# Fitting a minibinder to a helix-turn-helix regulator

A surface that mixes leucines and tyrosines with charged side chains poses an awkward chemical problem. A binder has to cover the greasy parts without stranding a charge away from water, and keep its own fold while doing so. Here that surface belongs to a helix-turn-helix transcriptional regulator from Lachnospiraceae, possibly just one domain of it.

Target sequence: RFIKKCLLKCLKLRYHYSKEDYEELLVNYLKHLLIMLHRLDSHKPKGKNRLLMEEMDSAVRYFHENYTKAISIEEYATEHHMSISWFIRNFKEYTEATPTQYIQSLRISNAQTLLETTNYNVSEIAQILGYDDPFYFSRVFKKQSGLSPSEFRKQLQQDT

The starting binder has 71 residues, with two helices joined by a loop: SSRELRRFARFLAGMREAVDGIKEYIRDNGISDREVLDAADRLELLVDSGEEAAAIEEQLLRELDEEERNS

Co-folded model of the target and the binder:
């Protein structure tokens, strides 16, 4: 019985935080998000190419909703009646990143969140974020963040 | 304890409902502000992770209770 309770305690270390601390984290994230939504001006930017801006905004929202799945830039552009080259050029002008670069940045940013808040291993994180190969994921992660996923997690624990 | 876990699970269910409502609001109002979209993604990811952790803990507590009954 004592050993079983000790084992359960060890398995609960799978959380980075106690339940109460995790609840506080989630509430703080929600409050911050609601404040940003409250401040948000839903008025569209004034200027030329309003329809162009709306098309690029739609692509940005689509990528945020679907970044963990395979996304074909070709299929997206075709379904929205845009040539692939036109879409890539205008998306890059609007966001300062190609569609592929934008999606990869979303995945890496969310990988950092998982590394900070969970005990998922690197392979599990890669799978969650839509990578088939954890070695490729680690390479991309290091290129964009400067540290491997393991080094990044270790740095966070030292900064506690 | 089972009581503490049930309370946490109810909290996460409330957060899930909030995340779902916010994502619907973002979609319905055509919001593309990158900070807002990033924050919504992070909150959803955190709720997903909490729900998985709670489910794992629930299963472990059931297995411990079964072992106590069988011993």
């Amino acid at each position: 019985r004592f050993i079983k309770k000790c084992l359960l305690k060890c398995l609960k270390l799978r959380y980075h935080y106690s339940k109460e601390d995790y609840e506080e984290l989630l509430v703080n994230y929600l409050k911050h998000l609601l404040i940003m939504l409250h401040r948000l001006d839903s008025h569209k930017p004034k200027g030329k190419n309003r329809l162009l801006m709306e098309e690029m905004d739609s692509a940005v929202r689509y990528f945020h909703e679907n970044y963990t799945k395979a996304i074909s830039i070709e299929e997206y552009a075709t379904e929205h009646h845009m040539s692939i080259s036109w879409f890539i050029r205008n998306f890059k002008e609007y966001t300062e990143a190609t569609p592929t670069q934008y999606i990869q940045s979303l995945r890496i940013s969310n990988a950092q969140t998982l590394l900070e808040t969970t005990n998922y291993n690197v392979s599990e994180i890669a799978q969650i974020l839509g990578y088939d190969d954890p070695f490729y994921f680690s390479r991309v992660f290091k290129k964009q963040s400067g540290l491997s996923p393991s080094e990044f997690r270790k740095q966070l624990q030292q900064d506690t | 304890s089972s009581r503490e876990l049930r309370r946490f699970a109810r909290f996460l269910a409330g957060m899930r409902e909030a995340v779902d409502g916010i994502k619907e609001y973002i979609r319905d109002n055509g919001i593309s502000d990158r900070e807002v979209l990033d924050a919504a993604d992070r909150l959803e990811l955190l709720v997903d992770s909490g729900e998985e952790a709670a489910a794992i803990e629930e299963q472990l507590l059931r297995e411990l209770d079964e072992e106590e009954r069988n011993s």

Every structure and every effect on binding described here comes from computer prediction, and none is measured. Each mutant carries one edit and is compared with the template, meaning the best design so far.

## Along the second helix

Q: The starting design has no reliable placement on the target, so binder E68, near the end of helix 2, has no known partners. What does E68M do?

A: The predicted effect is neutral, and the edit is dropped. The binder still lacks a dependable pose, so there are no contacts to interpret.

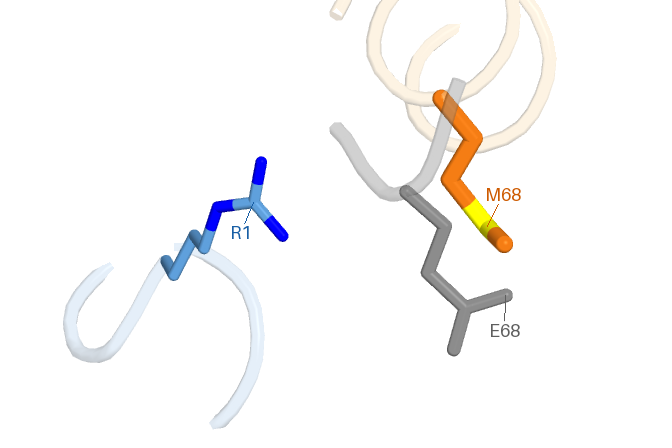
E68M near target R1, with the old side chain in gray, the new one in orange and target residues in blue. In every panel, a dashed line is a polar contact in that particular model; the text goes by what most predictions agree on, which may be fewer bonds.

Q: Binder S49, midway along helix 2, likewise has no assigned contacts. What comes of S49F?

A: A predicted gain, and this mutant becomes the template. The binder now takes a defined position, with F49 against target Y15, Y22, T118 and Y120. A phenyl ring offers far more nonpolar surface than serine, and it probably anchors the helix among these aromatic side chains.

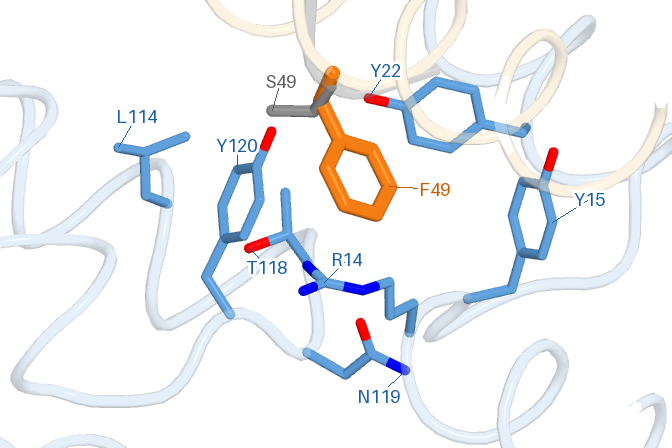
S49F with target Y15, Y22, T118 and Y120.

Q: One turn along, binder A53 rests against target Y15 and hydrogen-bonds to it through the backbone. How does A53Q fare?

A: The calculation shows no real preference, so alanine stays. Q53 touches target R14 as well as Y15, but the backbone hydrogen bond is gone. The added reach may simply offset that loss.

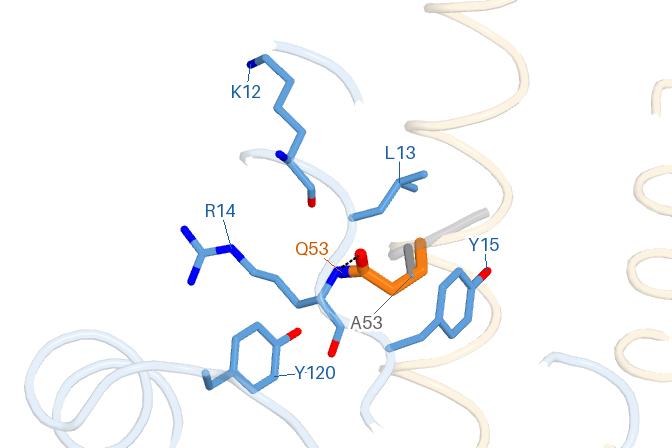
A53Q beside target R14 and Y15.

Q: Binder L46 lies against target Y22, L26 and Y29, with a backbone hydrogen bond to Y22. What happens with L46Q?

A: The edit is predicted to destabilize the complex and is discarded. The binder's position becomes uncertain. Glutamine is close to leucine in size, so the likely trouble is its polar amide, which is costly to bury among rings and a leucine.

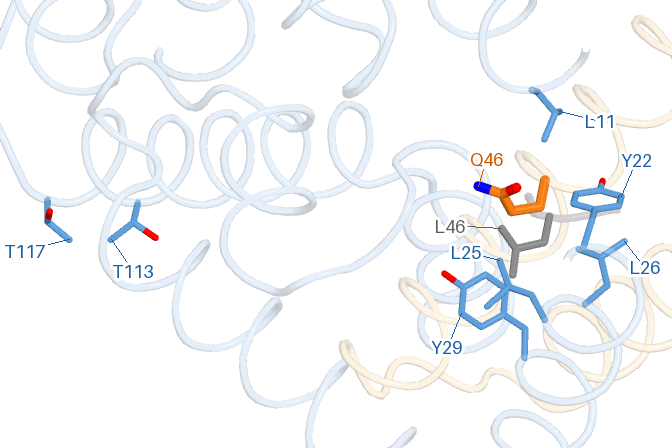
L46Q with target Y22, L26 and Y29.

Q: Binder E57 touches target L11 and forms a salt bridge with target K19. What is the effect of E57Y?

A: The predicted effect is negative, so glutamate remains. No trustworthy pose emerges. Tyrosine cannot balance the lysine's charge, and its extra nonpolar surface apparently does not make up for that.

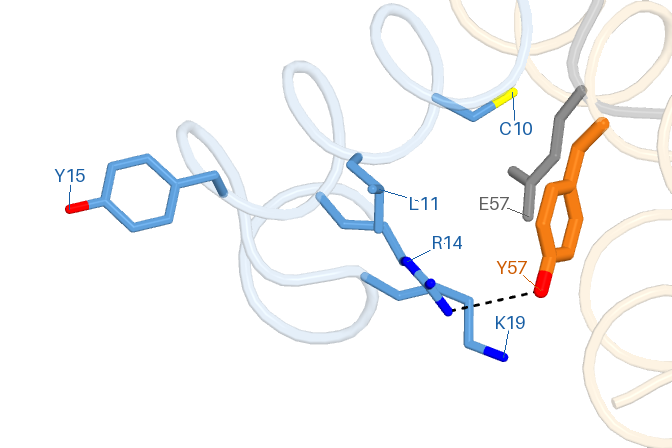
E57Y near target L11 and K19.

Q: Early in helix 2, binder L37 contacts target V60, R61 and H64. How does L37Q compare?

A: L37Q is disfavored by the calculation and set aside, and the binding arrangement is no longer well defined. Leucine probably suits this spot because it can lie against the valine, the arginine's hydrocarbon stem and the histidine ring without needing hydrogen-bond partners.

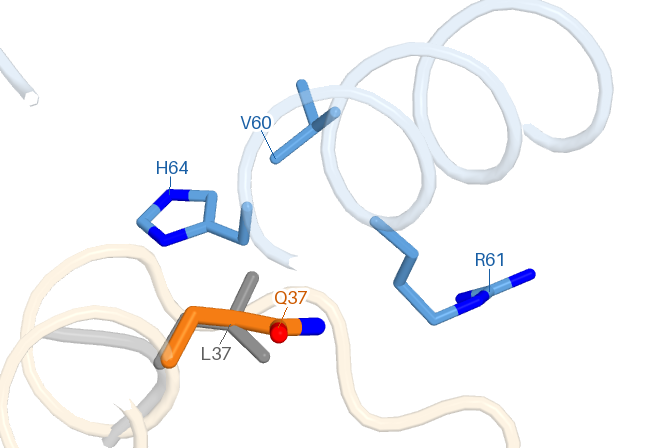
L37Q overlaid on the template's pose, with target V60, R61 and H64.

Q: Binder A40 only grazes target L33. What follows from A40D?

A: A large predicted loss follows, and alanine is kept. The mutant has no convincing placement. Aspartate would put a charge beside a leucine, probably in tight quarters, and it is also a poorer helix former. A light contact does not mean that a position is free to vary.

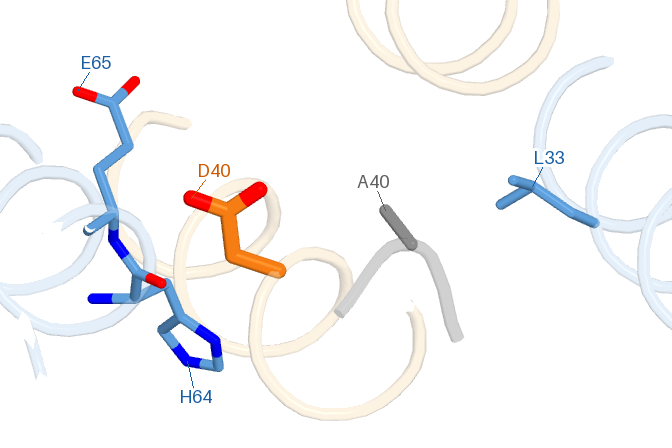
A40D overlaid on the template's pose, with target L33, H64 and E65.

Q: Toward the far end of helix 2, binder L64 leans on target K4 and L7. What does L64Q change?

A: Predicted binding is essentially unchanged, and the template stands. Q64 retains only the contact with target K4. Elsewhere, binder L60 meets target L8 and binder E67 forms a salt bridge with target K4, while binder L46 loses its packing on target Y22. These shifts may cancel, and this end is probably exposed enough to tolerate an amide.

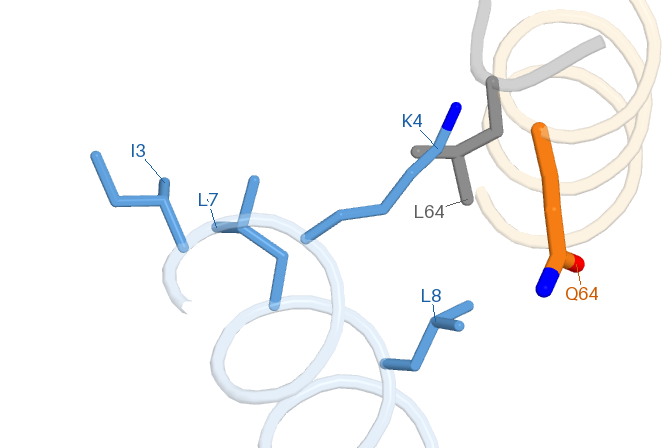
L64Q with target K4 and L7.

## The loop and the helices on either side

Q: In the loop, binder I31 sits against target L40. Does I31V make a difference?

A: The predicted effect is negligible, and isoleucine stays. V31 just brushes target L40 and R61. Valine is still branched and nonpolar, and the snugger contact made by isoleucine seems to contribute little.

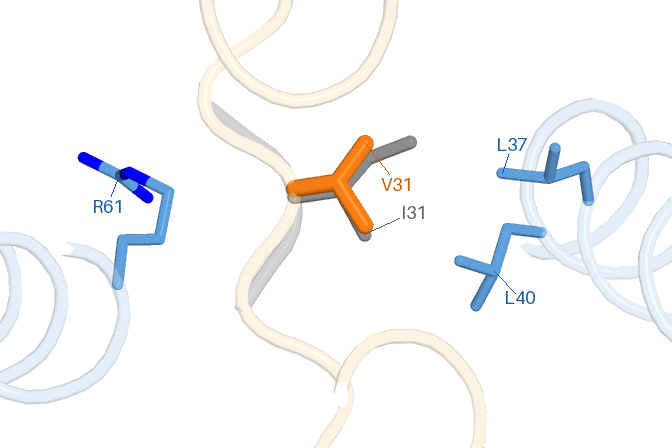
I31V near target L40 and R61.

Q: Back on helix 2, binder F49 nestles among target Y15, Y22, T118 and Y120. What about F49P?

A: The calculation strongly disfavors it, so F49 is retained. As with serine here, no reliable pose is found, which fits the idea that the ring holds the binder in place. Proline also lacks a backbone NH and probably distorts the helix.

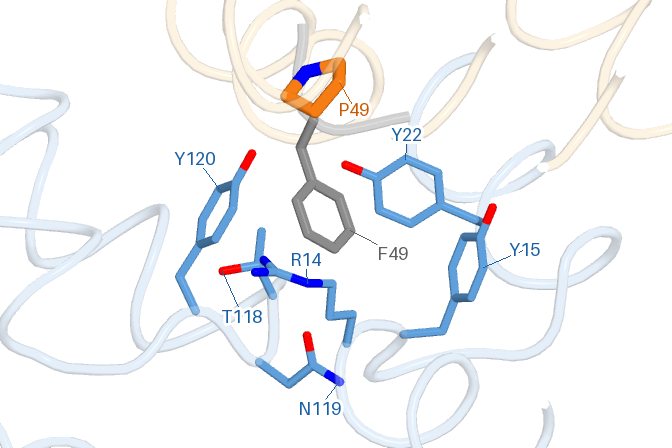
F49P overlaid on the template's pose, with target Y15, Y22, T118 and Y120.

Q: On helix 1, binder F11 contacts target E23, L26 and V27. How does F11W do?

A: It brings a predicted loss and is not carried forward. The binder's placement becomes doubtful. Both residues are aromatic, so shape is the likelier cause: tryptophan's larger ring system may not fit where phenylalanine does.

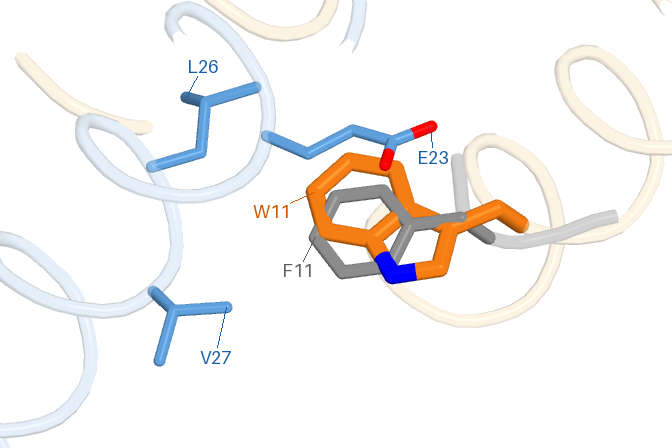
F11W with target E23, L26 and V27.

Q: Binder S32, in the loop, touches target D57 and hydrogen-bonds to it. What does S32D do?

A: S32D is predicted to destabilize the complex, and serine remains. The mutant does not settle into a clear pose. A serine hydroxyl can donate a hydrogen bond to a carboxylate, whereas a second aspartate would be expected to repel it.

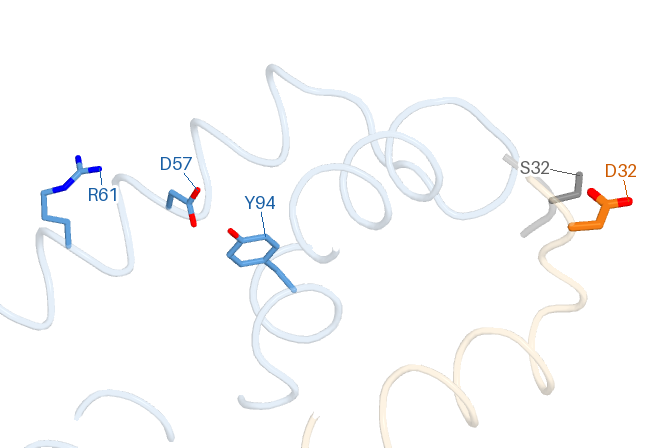
S32D with target D57 and R61.

## The middle of helix 2 and the loop

Q: Binder G50, next to F49, makes only faint contact with target Y22. What is the result of G50L?

A: The result is a large predicted gain, and the mutant takes over as the template. L50 packs against target Y15, Y22 and L26. Binder M15 also gains contact with target V27, binder L46 reaches target L25, and binder E57 hydrogen-bonds to target Y15, although the backbone bond from binder L46 to target Y22 disappears. Leucine probably fills a nonpolar gap that glycine leaves empty, while steadying the helix.

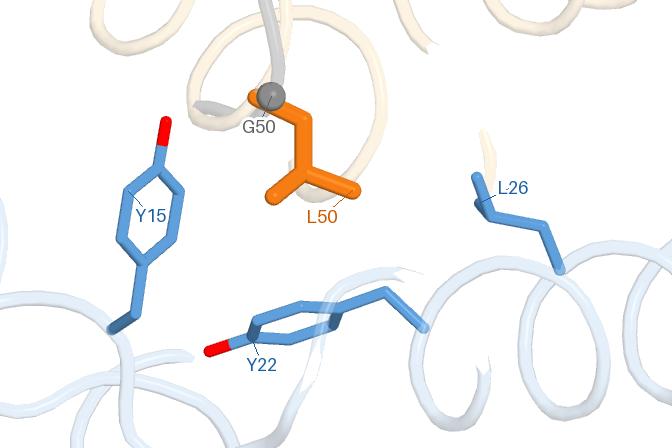
G50L with target Y15, Y22 and L26.

Q: A turn further on, binder A54 lightly brushes target Y15. How does A54L turn out?

A: The predicted effect is strongly negative, so alanine stays. The mutant has no dependable pose. The faint original contact does not explain so large a change, but there may be no room for leucine beside the tyrosine.

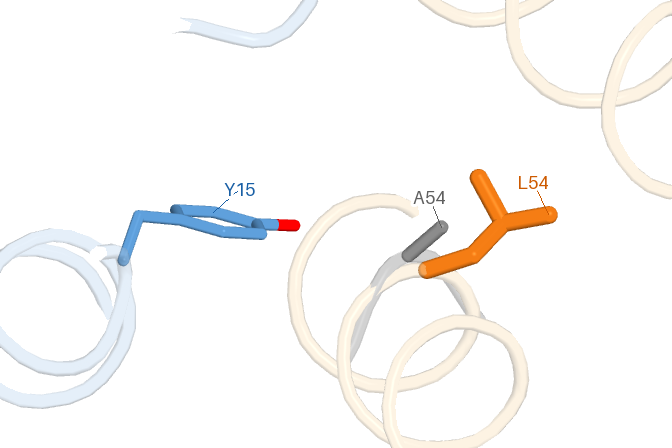
A54L overlaid on the template's pose, beside target Y15.

Q: Binder L50 fits against target Y15, Y22 and L26. What happens with L50P?

A: L50P is predicted to destabilize the complex severely and is rejected. The defined pose is lost. Like glycine, proline cannot supply leucine's reach, and it probably kinks the helix as well, right beside binder F49.

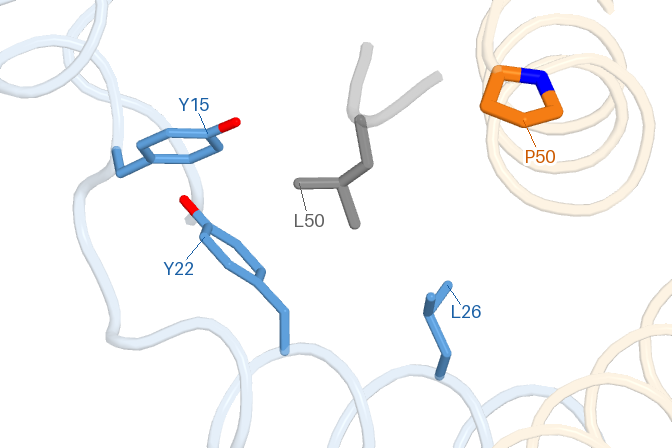
L50P overlaid on the template's pose, with target Y15, Y22 and L26.

Q: In the loop, binder D33 lies against target L40. What is the effect of D33A?

A: D33A is favored by the calculation and joins the template. A33 touches the same leucine, so the contacts alone do not account for the predicted gain. Plausibly, a methyl group is a better neighbor for leucine than a carboxylate that needs water.

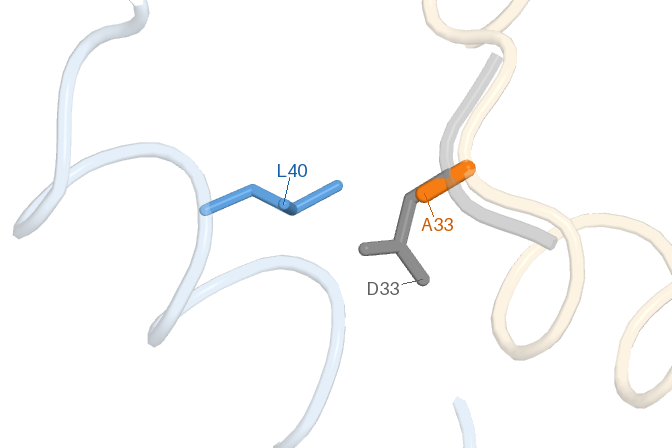
D33A beside target L40.

## The whole interface

The best design overall is S49F+G50L+D33A, which shows a large predicted gain over the start and a confidently modelled interface.

Final sequence: SSRELRRFARFLAGMREAVDGIKEYIRDNGISAREVLDAADRLELLVDFLEEAAAIEEQLLRELDEEERNS

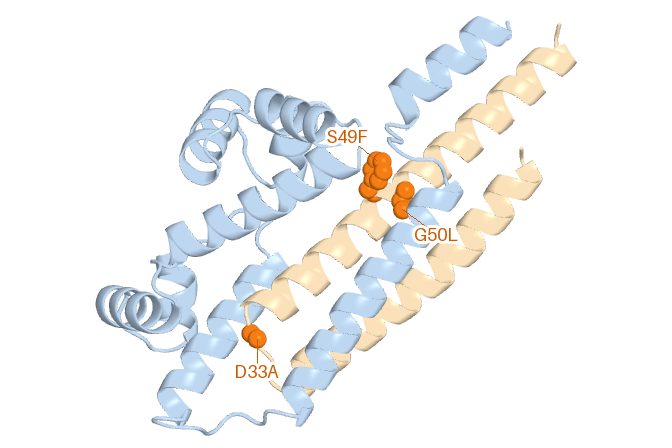
The final complex, with the target in pale blue, the binder in pale orange and side chains that differ from the start as orange spheres.

So what does this target want? Above all, the predictions favor a nonpolar cluster in the middle of the binder's second helix. That means an aromatic ring at 49, meeting target Y22, T118 and Y120 in the final model, and leucine at 50, against target Y15, Y22 and L26. Leucine is also preferred to glutamine at binder 46 and 37, and phenylalanine to tryptophan at binder 11.

Around that core, the predictions favor polar groups with matching partners: glutamate at binder 57 for target K19 and Y15, and serine at binder 32 for target D57. Alanine is the preferred residue among those tried at binder 33, 40 and 54. Binder 31, 53 and 64 tolerate the substitutions tested, with no predicted benefit.

The calculations argue against proline in the middle of helix 2, aspartate facing target L33, L40 or D57, and extra bulk at binder 11 or 54. A faint contact is a poor guide to spare room, since leucine brings a large predicted gain at binder 50 and a large predicted loss just one turn away.